# Mutating a nanobody against a C-type lectin-like target

The target is C-type lectin domain family 4 member K-like, from Colubroidea.

Target sequence: MAYEGHLYLLHDQLGIQLQIKDYCQGQKAALISSISEEEEKFLEEELKKKKQGPYFIGLVYRYNTGNWQWYDIGNVPEKQYWKPGEEHNTRKGLCAGIQNECLTPLKCWVVMECFKPGRGICKQKPVAKWMT

Starting nanobody, numbered sequentially along the chain: EVQVVESGGGLVQPGGSLRLSCAASGFDFDDEDIYLGWYRQAPGNQHERVAIINSLGETYYPDSVKGRFTISRDNAKNTGYLQMNSLKSEDTAVYYCAAWDQFGAEPEYWGQGTQVTVSS

Folding the sequences together gives this model.
């Protein structure tokens, strides 16, 4: 599926977050990271069509900083779209995902265990060739 | 300089056991964000991830080795281990230890590999 010049793949086969990252890389994409508000709205609408979830994103709880950070660049997101109360789960081994059965727009992030099977979202990298 | 060196490979009969070691230098396994993994590659095949352990000691194994292989780590010695039991001929491969930060997209540090051969 496409949105604003990017391609997104939903990986519906269950795997731990690392397996989802590996799958995305094999598809010449990456586990989705640094999600904008408009991207979040798009993804939430697409995931409503799914009967099962949640879907891993690239947000990881870093215990030594006490923050939720994007796996690739390490930033703490300025806007966070947690289902109320989920962000208070703060222990080692936690990842995040977007819930398909979500009642409140922009509050659909849930905590997932990084080493438990889940689904995932890949975002295709920009084609560097078009930039030169 | 960061290095990862495997050892413990060899020839073993089907049903046998081997224990591989992964010695790391140039970084500290006490870093809570370091993952360890074991990969294998048979001739003509792609790398296969056969074991992962995170800083909490949580592990993952593909079905092909689950119940037969056990990964462990000793952070005080900067060493990881792979215990391989009930070995089969299809386990014949070069085995690689790898290390990476969980925020990385892929393994950063790889060893040279150690040969494991399972043959009668």
């Amino acid at each position: 599926m496409a949105y604003e010049g990017h391609l997104y793949l939903l990986h519906d086969q269950l795997g731990i977050q690392l397996q989802i990252k590996d799958y995305c890389q094999g598809q010449k994409a990456a586990l989705i990271s640094s999600i904008s508000e408009e991207e979040e709205k798009f993804l939430e609408e697409e995931l409503k069509k799914k009967k099962q979830g949640p879907y891993f994103i690239g947000l990881v709880y870093r215990y030594n900083t006490g923050n939720w950070q994007w796996y690739d660049i390490g930033n703490v997101p300025e806007k966070q779209y947690w289902k109320p109360g989920e962000e208070h789960n703060t222990r080692k081994g936690l990842c995040a995902g977007i819930q398909n059965e979500c009642l409140t727009p922009l509050k659909c992030w849930v905590v997932m265990e990084c080493f438990k099977p889940g689904r995932g979202i890949c975002k295709q990298k920009p084609v560097a060739k078009w930039m030169t | 300089e960061v290095q990862v060196v495997e050892s413990g490979g060899g020839l073993v009969q089907p049903g046998g056991s081997l224990r591989l070691s992964c010695a790391a230098s140039g970084f500290d396994f006490d870093d809570e964000d370091i993952y360890l993994g074991w990969y294998r590659q048979a001739p003509g095949n792609q790398h296969e991830r056969v074991a992962i352990i995170n800083s909490l000691g949580e592990t993952y194994y593909p079905d092909s080795v689950k119940g037969r292989f056990t990964i462990s780590r000793d952070n005080a010695k900067n060493t990881g281990y792979l215990q391989m039991n009930s070995l089969k001929s299809e386990d014949t491969a070069v085995y690689y230890c790898a290390a990476w930060d969980q925020f990385g997209a892929e393994p950063e540090y790889w060893g040279q590999g150690t040969q494991v051969t399972v043959s009668s």

The structures and binding effects described here are all computed predictions, not measurements.

## 1. N54E

Q: What happens when N54E puts an acid into the binder's CDR2?

A: The design comes out far behind in the prediction. N54 rests against target F115, whereas the mutant cannot be placed reliably on the target. A longer, charged side chain may fit poorly beside that aromatic ring. The starting sequence remains the parent, the best design so far.

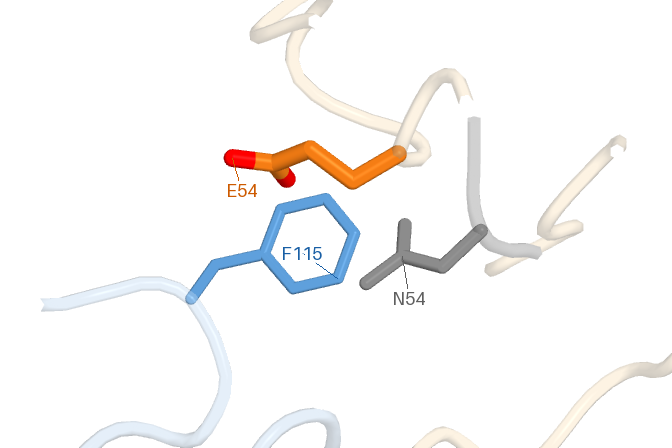
N54E beside target F115, with the old side chain gray, the new one orange and the target blue. Here and below, any dashes link polar atoms that lie close in one sampled model; the description keeps to bonds found in a majority of the models.

## 2. Y60V

Q: How does Y60V, which trades a CDR2 ring for a small branched side chain, fare?

A: It is predicted to be neutral and is not kept. Binder Y60 touches target I16, Q19 and F115 and hydrogen-bonds to Q19. Valine retains only I16 and F115, suggesting that the bond to Q19 is dispensable.

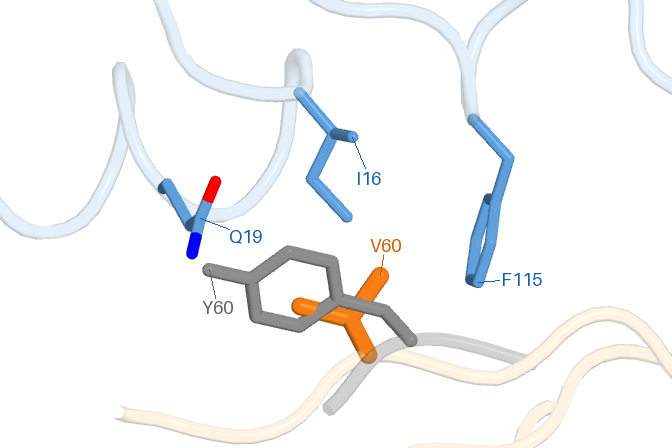
Y60V with target I16, Q19 and F115.

## 3. W100M+F103Y

Q: What follows from changing two CDR3 aromatics with W100M+F103Y?

A: The design performs about like the parent in silico, so the parent stays. Methionine gives up W100's contact with target L18. Tyrosine keeps F103's contact with target V60 but loses R62 and Y71. Meanwhile, binder E32 gains a contact with target Y63, which may offset the losses.

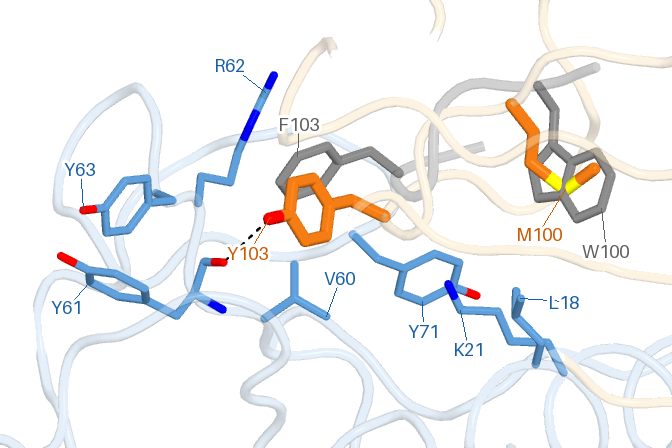
W100M+F103Y among target residues including L18, V60, R62 and Y71.

## 4. Y60R

Q: Does adding a positive charge to CDR2 through Y60R matter?

A: It is expected neither to help nor to hurt, and is set aside. Arginine preserves the contacts with target I16 and F115, loses Q19, and hydrogen-bonds to the F115 backbone. Its long hydrocarbon stem plausibly stands in for part of the tyrosine ring.

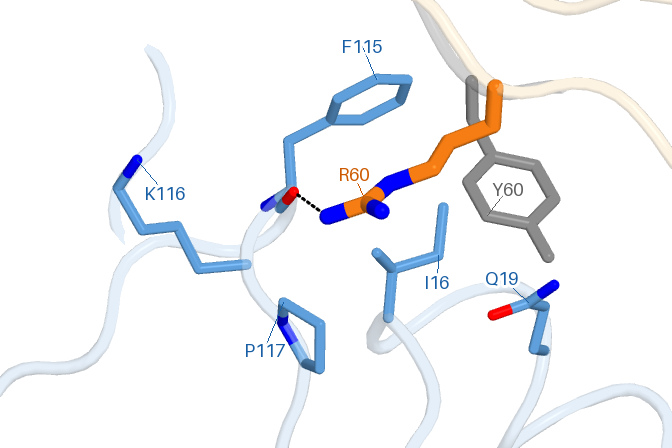
Y60R with target I16, Q19, F115, K116 and P117.

## 5. E58D+E106G

Q: What is the effect of E58D+E106G, which shortens an acid in CDR2 and removes one from CDR3?

A: The prediction is roughly a tie, and neither mutation is retained. D58 still touches target F115 while avoiding the close approach to the like-charged target E113. G106 forfeits the hydrogen bond to target Q25 and only grazes L18. Binder E32 gains contact with target Y63 and bonds to the Y63 and N64 backbones. Gains and losses may cancel, or each may matter little.

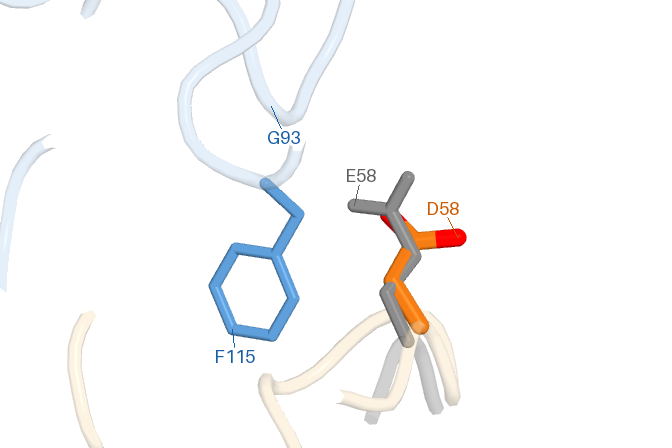
E58D with target G93 and F115.

## 6. L56F+E106P

Q: How does L56F+E106P, with an aromatic ring in CDR2 and a proline in CDR3, compare with the parent?

A: It outperforms in silico and becomes the new parent. F56 lies against target K92, as leucine does, while P106 reduces the hydrogen bond with target Q25 to a faint touch. Binder E32 now meets target R62 and Y63 and bonds to the Y63 backbone.

A flat ring may cover lysine's hydrocarbon stem better, and proline may stiffen CDR3. Because the mutations arrive together, neither can be given the credit.

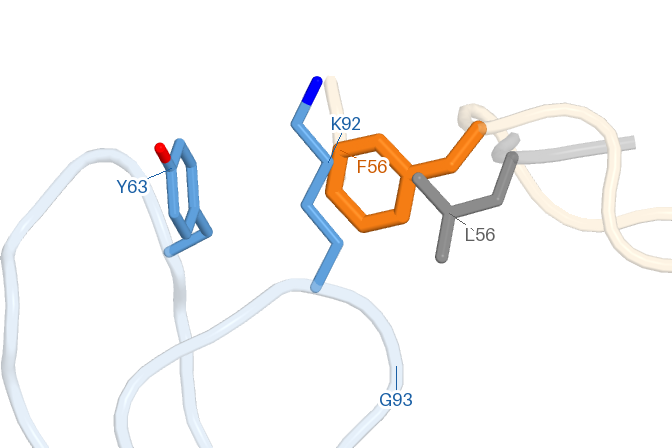
L56F with target Y63, K92 and G93.

## 7. D33Q+G104M

Q: What does D33Q+G104M do by neutralizing a CDR1 acid and enlarging a CDR3 glycine?

A: The pair is predicted to be deleterious and is dropped. Binder D33 forms a salt bridge with target R62, whereas Q33 makes no lasting contact. Methionine, like glycine, merely brushes target Y71. The missing charge pair is a likely cost, although replacing glycine could also restrict the loop.

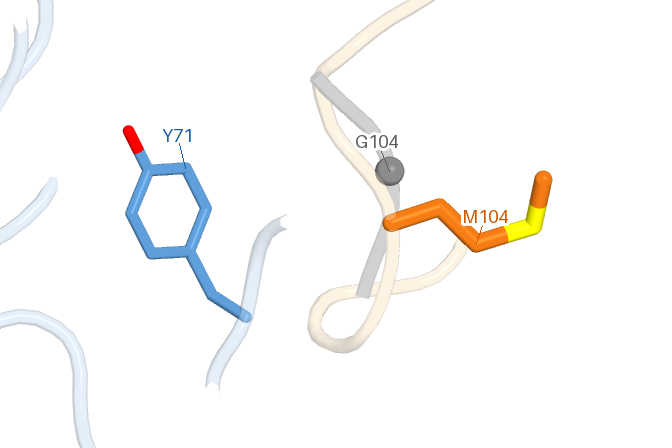
G104M beside target Y71.

## 8. E32T+F56W

Q: Where does E32T+F56W, smaller in CDR1 and larger in CDR2, leave the design?

A: It comes out behind in the prediction, so the parent stands. Binder E32 lies along target R62, Y63 and N64, hydrogen-bonding to the Y63 and N64 backbones and the N64 side chain. Threonine keeps a bond to N64 and touches target K92, but loses the backbone bonds. W56 retains target K92 and adds G93. Threonine may be too short for this target loop, though tryptophan could share the blame.

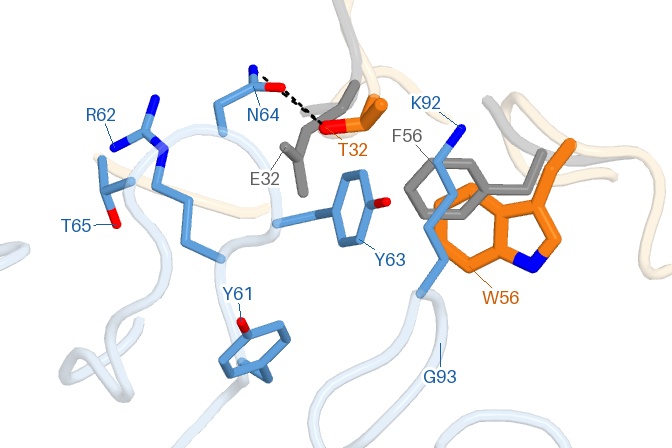
E32T+F56W with target residues including R62, Y63, N64, K92 and G93.

## 9. E32D+F103D

Q: What happens when E32D+F103D places aspartate in both CDR1 and CDR3?

A: The design underperforms severely in silico and is discarded. In the parent, E32 holds target R62, Y63 and N64, while F103 nestles among target V60, R62, Q69, W70 and Y71. The mutant yields no trustworthy bound structure to compare. Shortening E32 could break its hydrogen bonds, and burying a charge in place of F103 could be costly even near an arginine.

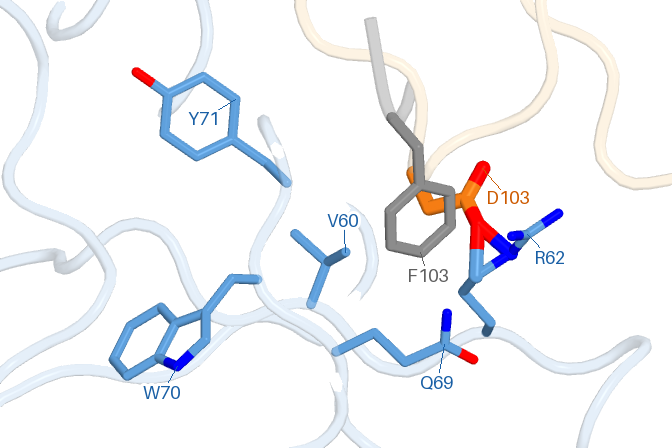
F103D with target V60, R62, Q69, W70 and Y71.

## 10. P106S

Q: Does P106S, which loosens the CDR3 backbone, change the picture?

A: The mutation is predicted to be neutral, and proline stays. P106 only skims target Q25, and serine has no persistent partner. Proline's rigidity therefore seems unnecessary, which points indirectly to L56F as the more useful part of design 6.

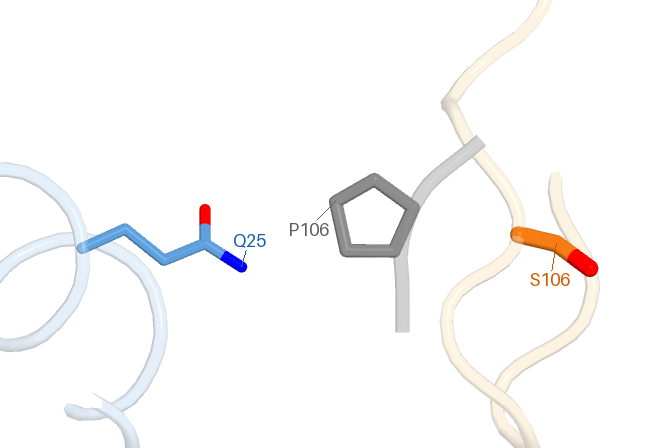
P106S beside target Q25.

## 11. Q102R

Q: How does the binder respond to a positive charge in CDR3 from Q102R?

A: This design comes out ahead in the prediction and takes over as parent. Q102 makes only glancing contact with target K21, V60 and Y71. Arginine sits near target R62, a like charge, and binder E32 loses its hydrogen bond to the target N64 side chain. These contacts do not explain the gain.

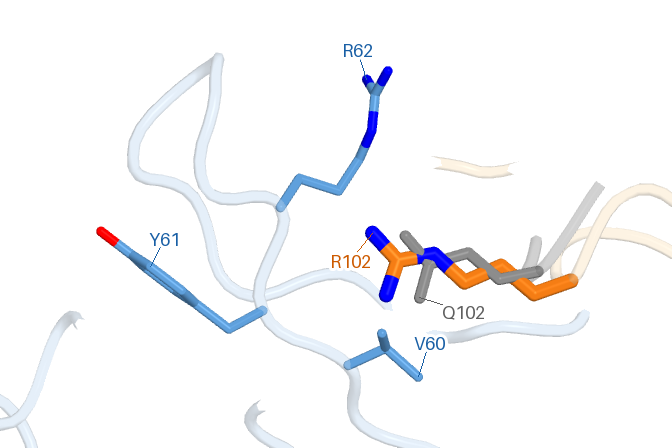
Q102R with target V60, Y61 and R62.

## 12. W100L+F103Q

Q: What comes of removing two CDR3 rings with W100L+F103Q?

A: The change is expected to hurt and is not adopted. L100 loses tryptophan's contact with target L18. F103 spans target V60, R62, Q69, W70, Y71 and G74, whereas glutamine meets only Y71 and D72. The backbone hydrogen bond between binder G104 and target Y71 also disappears.

Binder E32, F56 and R102 gain contacts with target N64, G93 and K21, respectively, but apparently these do not compensate. Since the neutral design 3 also loses L18, the missing ring at 103 is the likelier cause, though it is not tested alone.

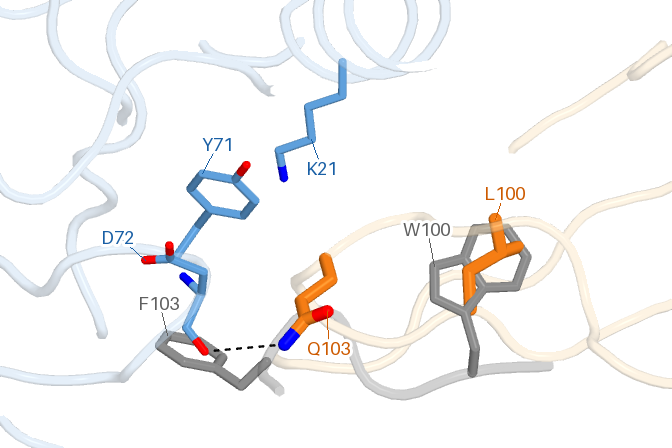
W100L+F103Q with target K21, Y71 and D72, the old binder laid onto the new pose.

## 13. N54L

Q: How does N54L, a nonpolar replacement of similar size in CDR2, perform?

A: It is predicted to be strongly deleterious, so asparagine stays. N54 touches target F115, but with leucine no dependable binding arrangement emerges. Leucine might seem a natural partner for phenylalanine, yet it fares poorly, as glutamate does. This suggests that the site depends on asparagine's particular shape or polar amide.

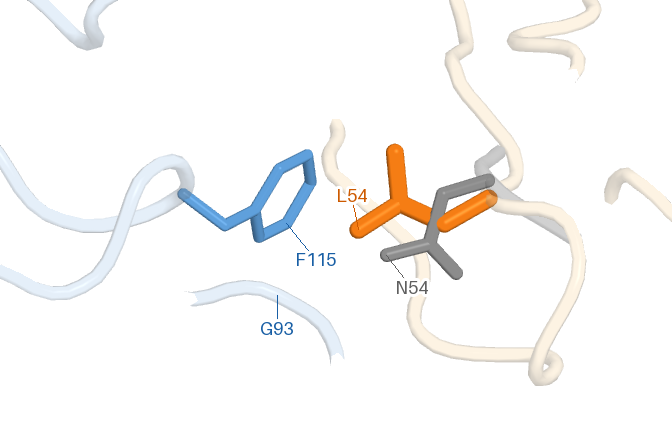
N54L with target G93 and F115.

## 14. Y60I

Q: What does Y60I, a branched hydrophobic substitution in CDR2, do to the current parent?

A: It falls far behind in the prediction and is rejected. Isoleucine keeps target I16 and F115 but loses Q19. Binder R102 gains a backbone hydrogen bond to target K21, while binder G104 loses its bond to target Y71. The local contacts match those of the neutral valine, tried on an earlier parent, so they do not account for such a large drop.

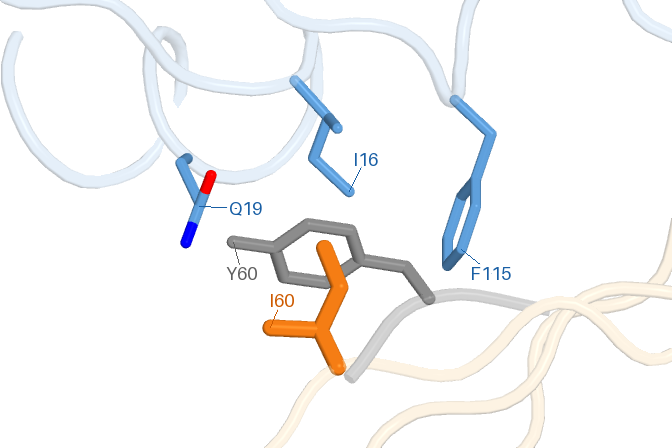
Y60I with target I16, Q19 and F115.

## 15. D33E+I52T

Q: What results from D33E+I52T, which lengthens a CDR1 acid and makes a CDR2 residue smaller and more polar?

A: The pair is expected to hurt badly, and the parent is unchanged. Binder D33 pairs with target R62, and I52 touches target L18 and F115; the mutant's placement is too uncertain to assign contacts. Glutamate may misalign the salt bridge, threonine may weaken the nonpolar packing, or both.

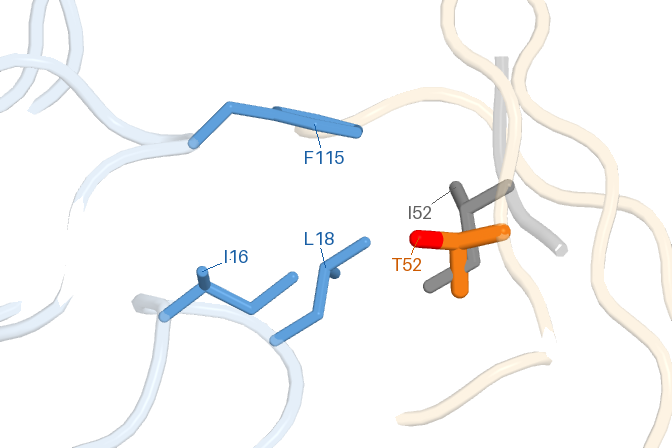
I52T with target I16, L18 and F115.

## 16. Y60H

Q: How does Y60H, which puts a smaller polar ring in CDR2, turn out?

A: It outperforms the parent in silico and replaces it. Histidine keeps target I16 while giving up Q19 and F115. Binder E32 regains its bond to the target N64 side chain, and the R102 backbone bonds to target K21. Binder I52 loses target L18, and G104 loses its bond to target Y71.

The binder may settle a little differently, but the cause of the gain is unclear. The R102 and G104 changes also accompany Y60I, so they cannot explain it alone.

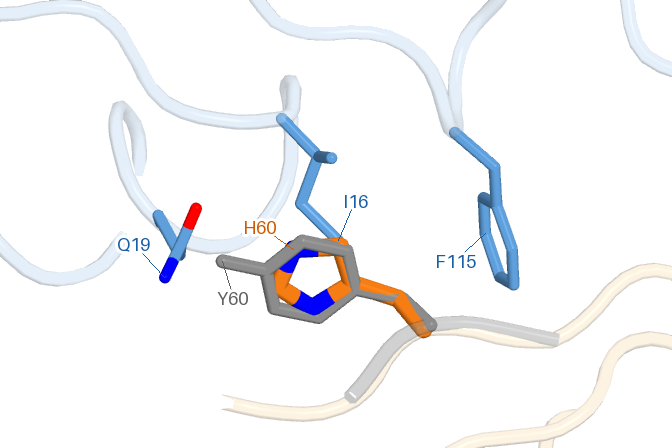
Y60H with target I16, Q19 and F115.

## 17. I34W+E58D

Q: What is the outcome of I34W+E58D, which adds bulk in CDR1 and shortens a CDR2 acid?

A: The design underperforms in silico, and neither mutation is kept. Neither isoleucine nor tryptophan at 34 engages the target consistently. D58 retains target F115 and avoids E113, but binder R102 loses its backbone bond to target K21. Because E58D also appears in the neutral design 5, tryptophan disturbing the binder's own packing is a plausible but unproven cause.

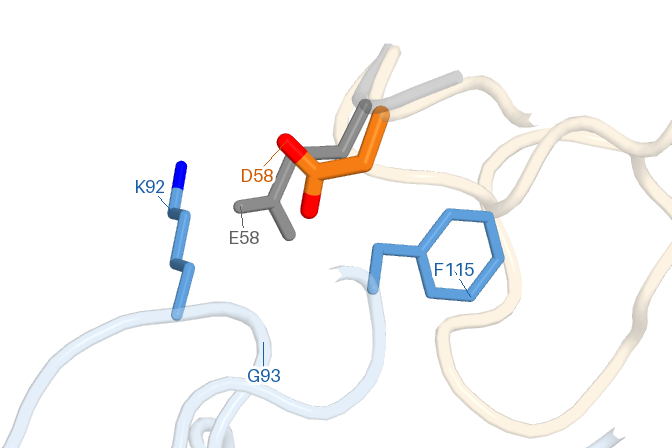
E58D with target K92, G93 and F115.

## The final design and the target's preferences

Design 16 is the best overall. It carries L56F+Y60H+Q102R+E106P, comes out far ahead of the start in the prediction, and has a confidently modelled interface.

Final sequence: EVQVVESGGGLVQPGGSLRLSCAASGFDFDDEDIYLGWYRQAPGNQHERVAIINSFGETHYPDSVKGRFTISRDNAKNTGYLQMNSLKSEDTAVYYCAAWDRFGAPPEYWGQGTQVTVSS

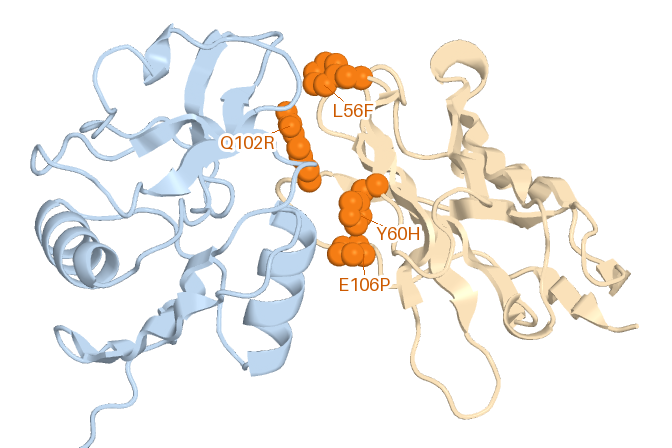
The final complex, with the target pale blue, the binder pale orange and the side chains that differ from the start as orange spheres.

In CDR1, the predictions favor acids facing the target's R62–N64 stretch: E32 for hydrogen bonds to the loop and D33 for a salt bridge with R62. Framework R49, which is never varied, pairs with target D22 and touches L18.

Around target F115, the favored binder keeps Y35, I52, N54 and E58, with the clearest evidence for asparagine at 54. Phenylalanine appears to suit position 56, against target K92 and G93. Histidine is the best residue tried at 60, beside target I16.

In CDR3, the predictions favor an aromatic ring at 103, against target R62, Q69 and Y71, and arginine at 102 despite the nearby positive charge. W100 covers target L18 but may be more replaceable, and position 106 seems tolerant.

The predictions argue against glutamate or leucine at binder position 54 and isoleucine at 60. With less certainty, since the evidence comes from paired mutations, they also discourage shortening E32, replacing D33, making I52 polar, putting tryptophan at 34 and removing the ring at 103.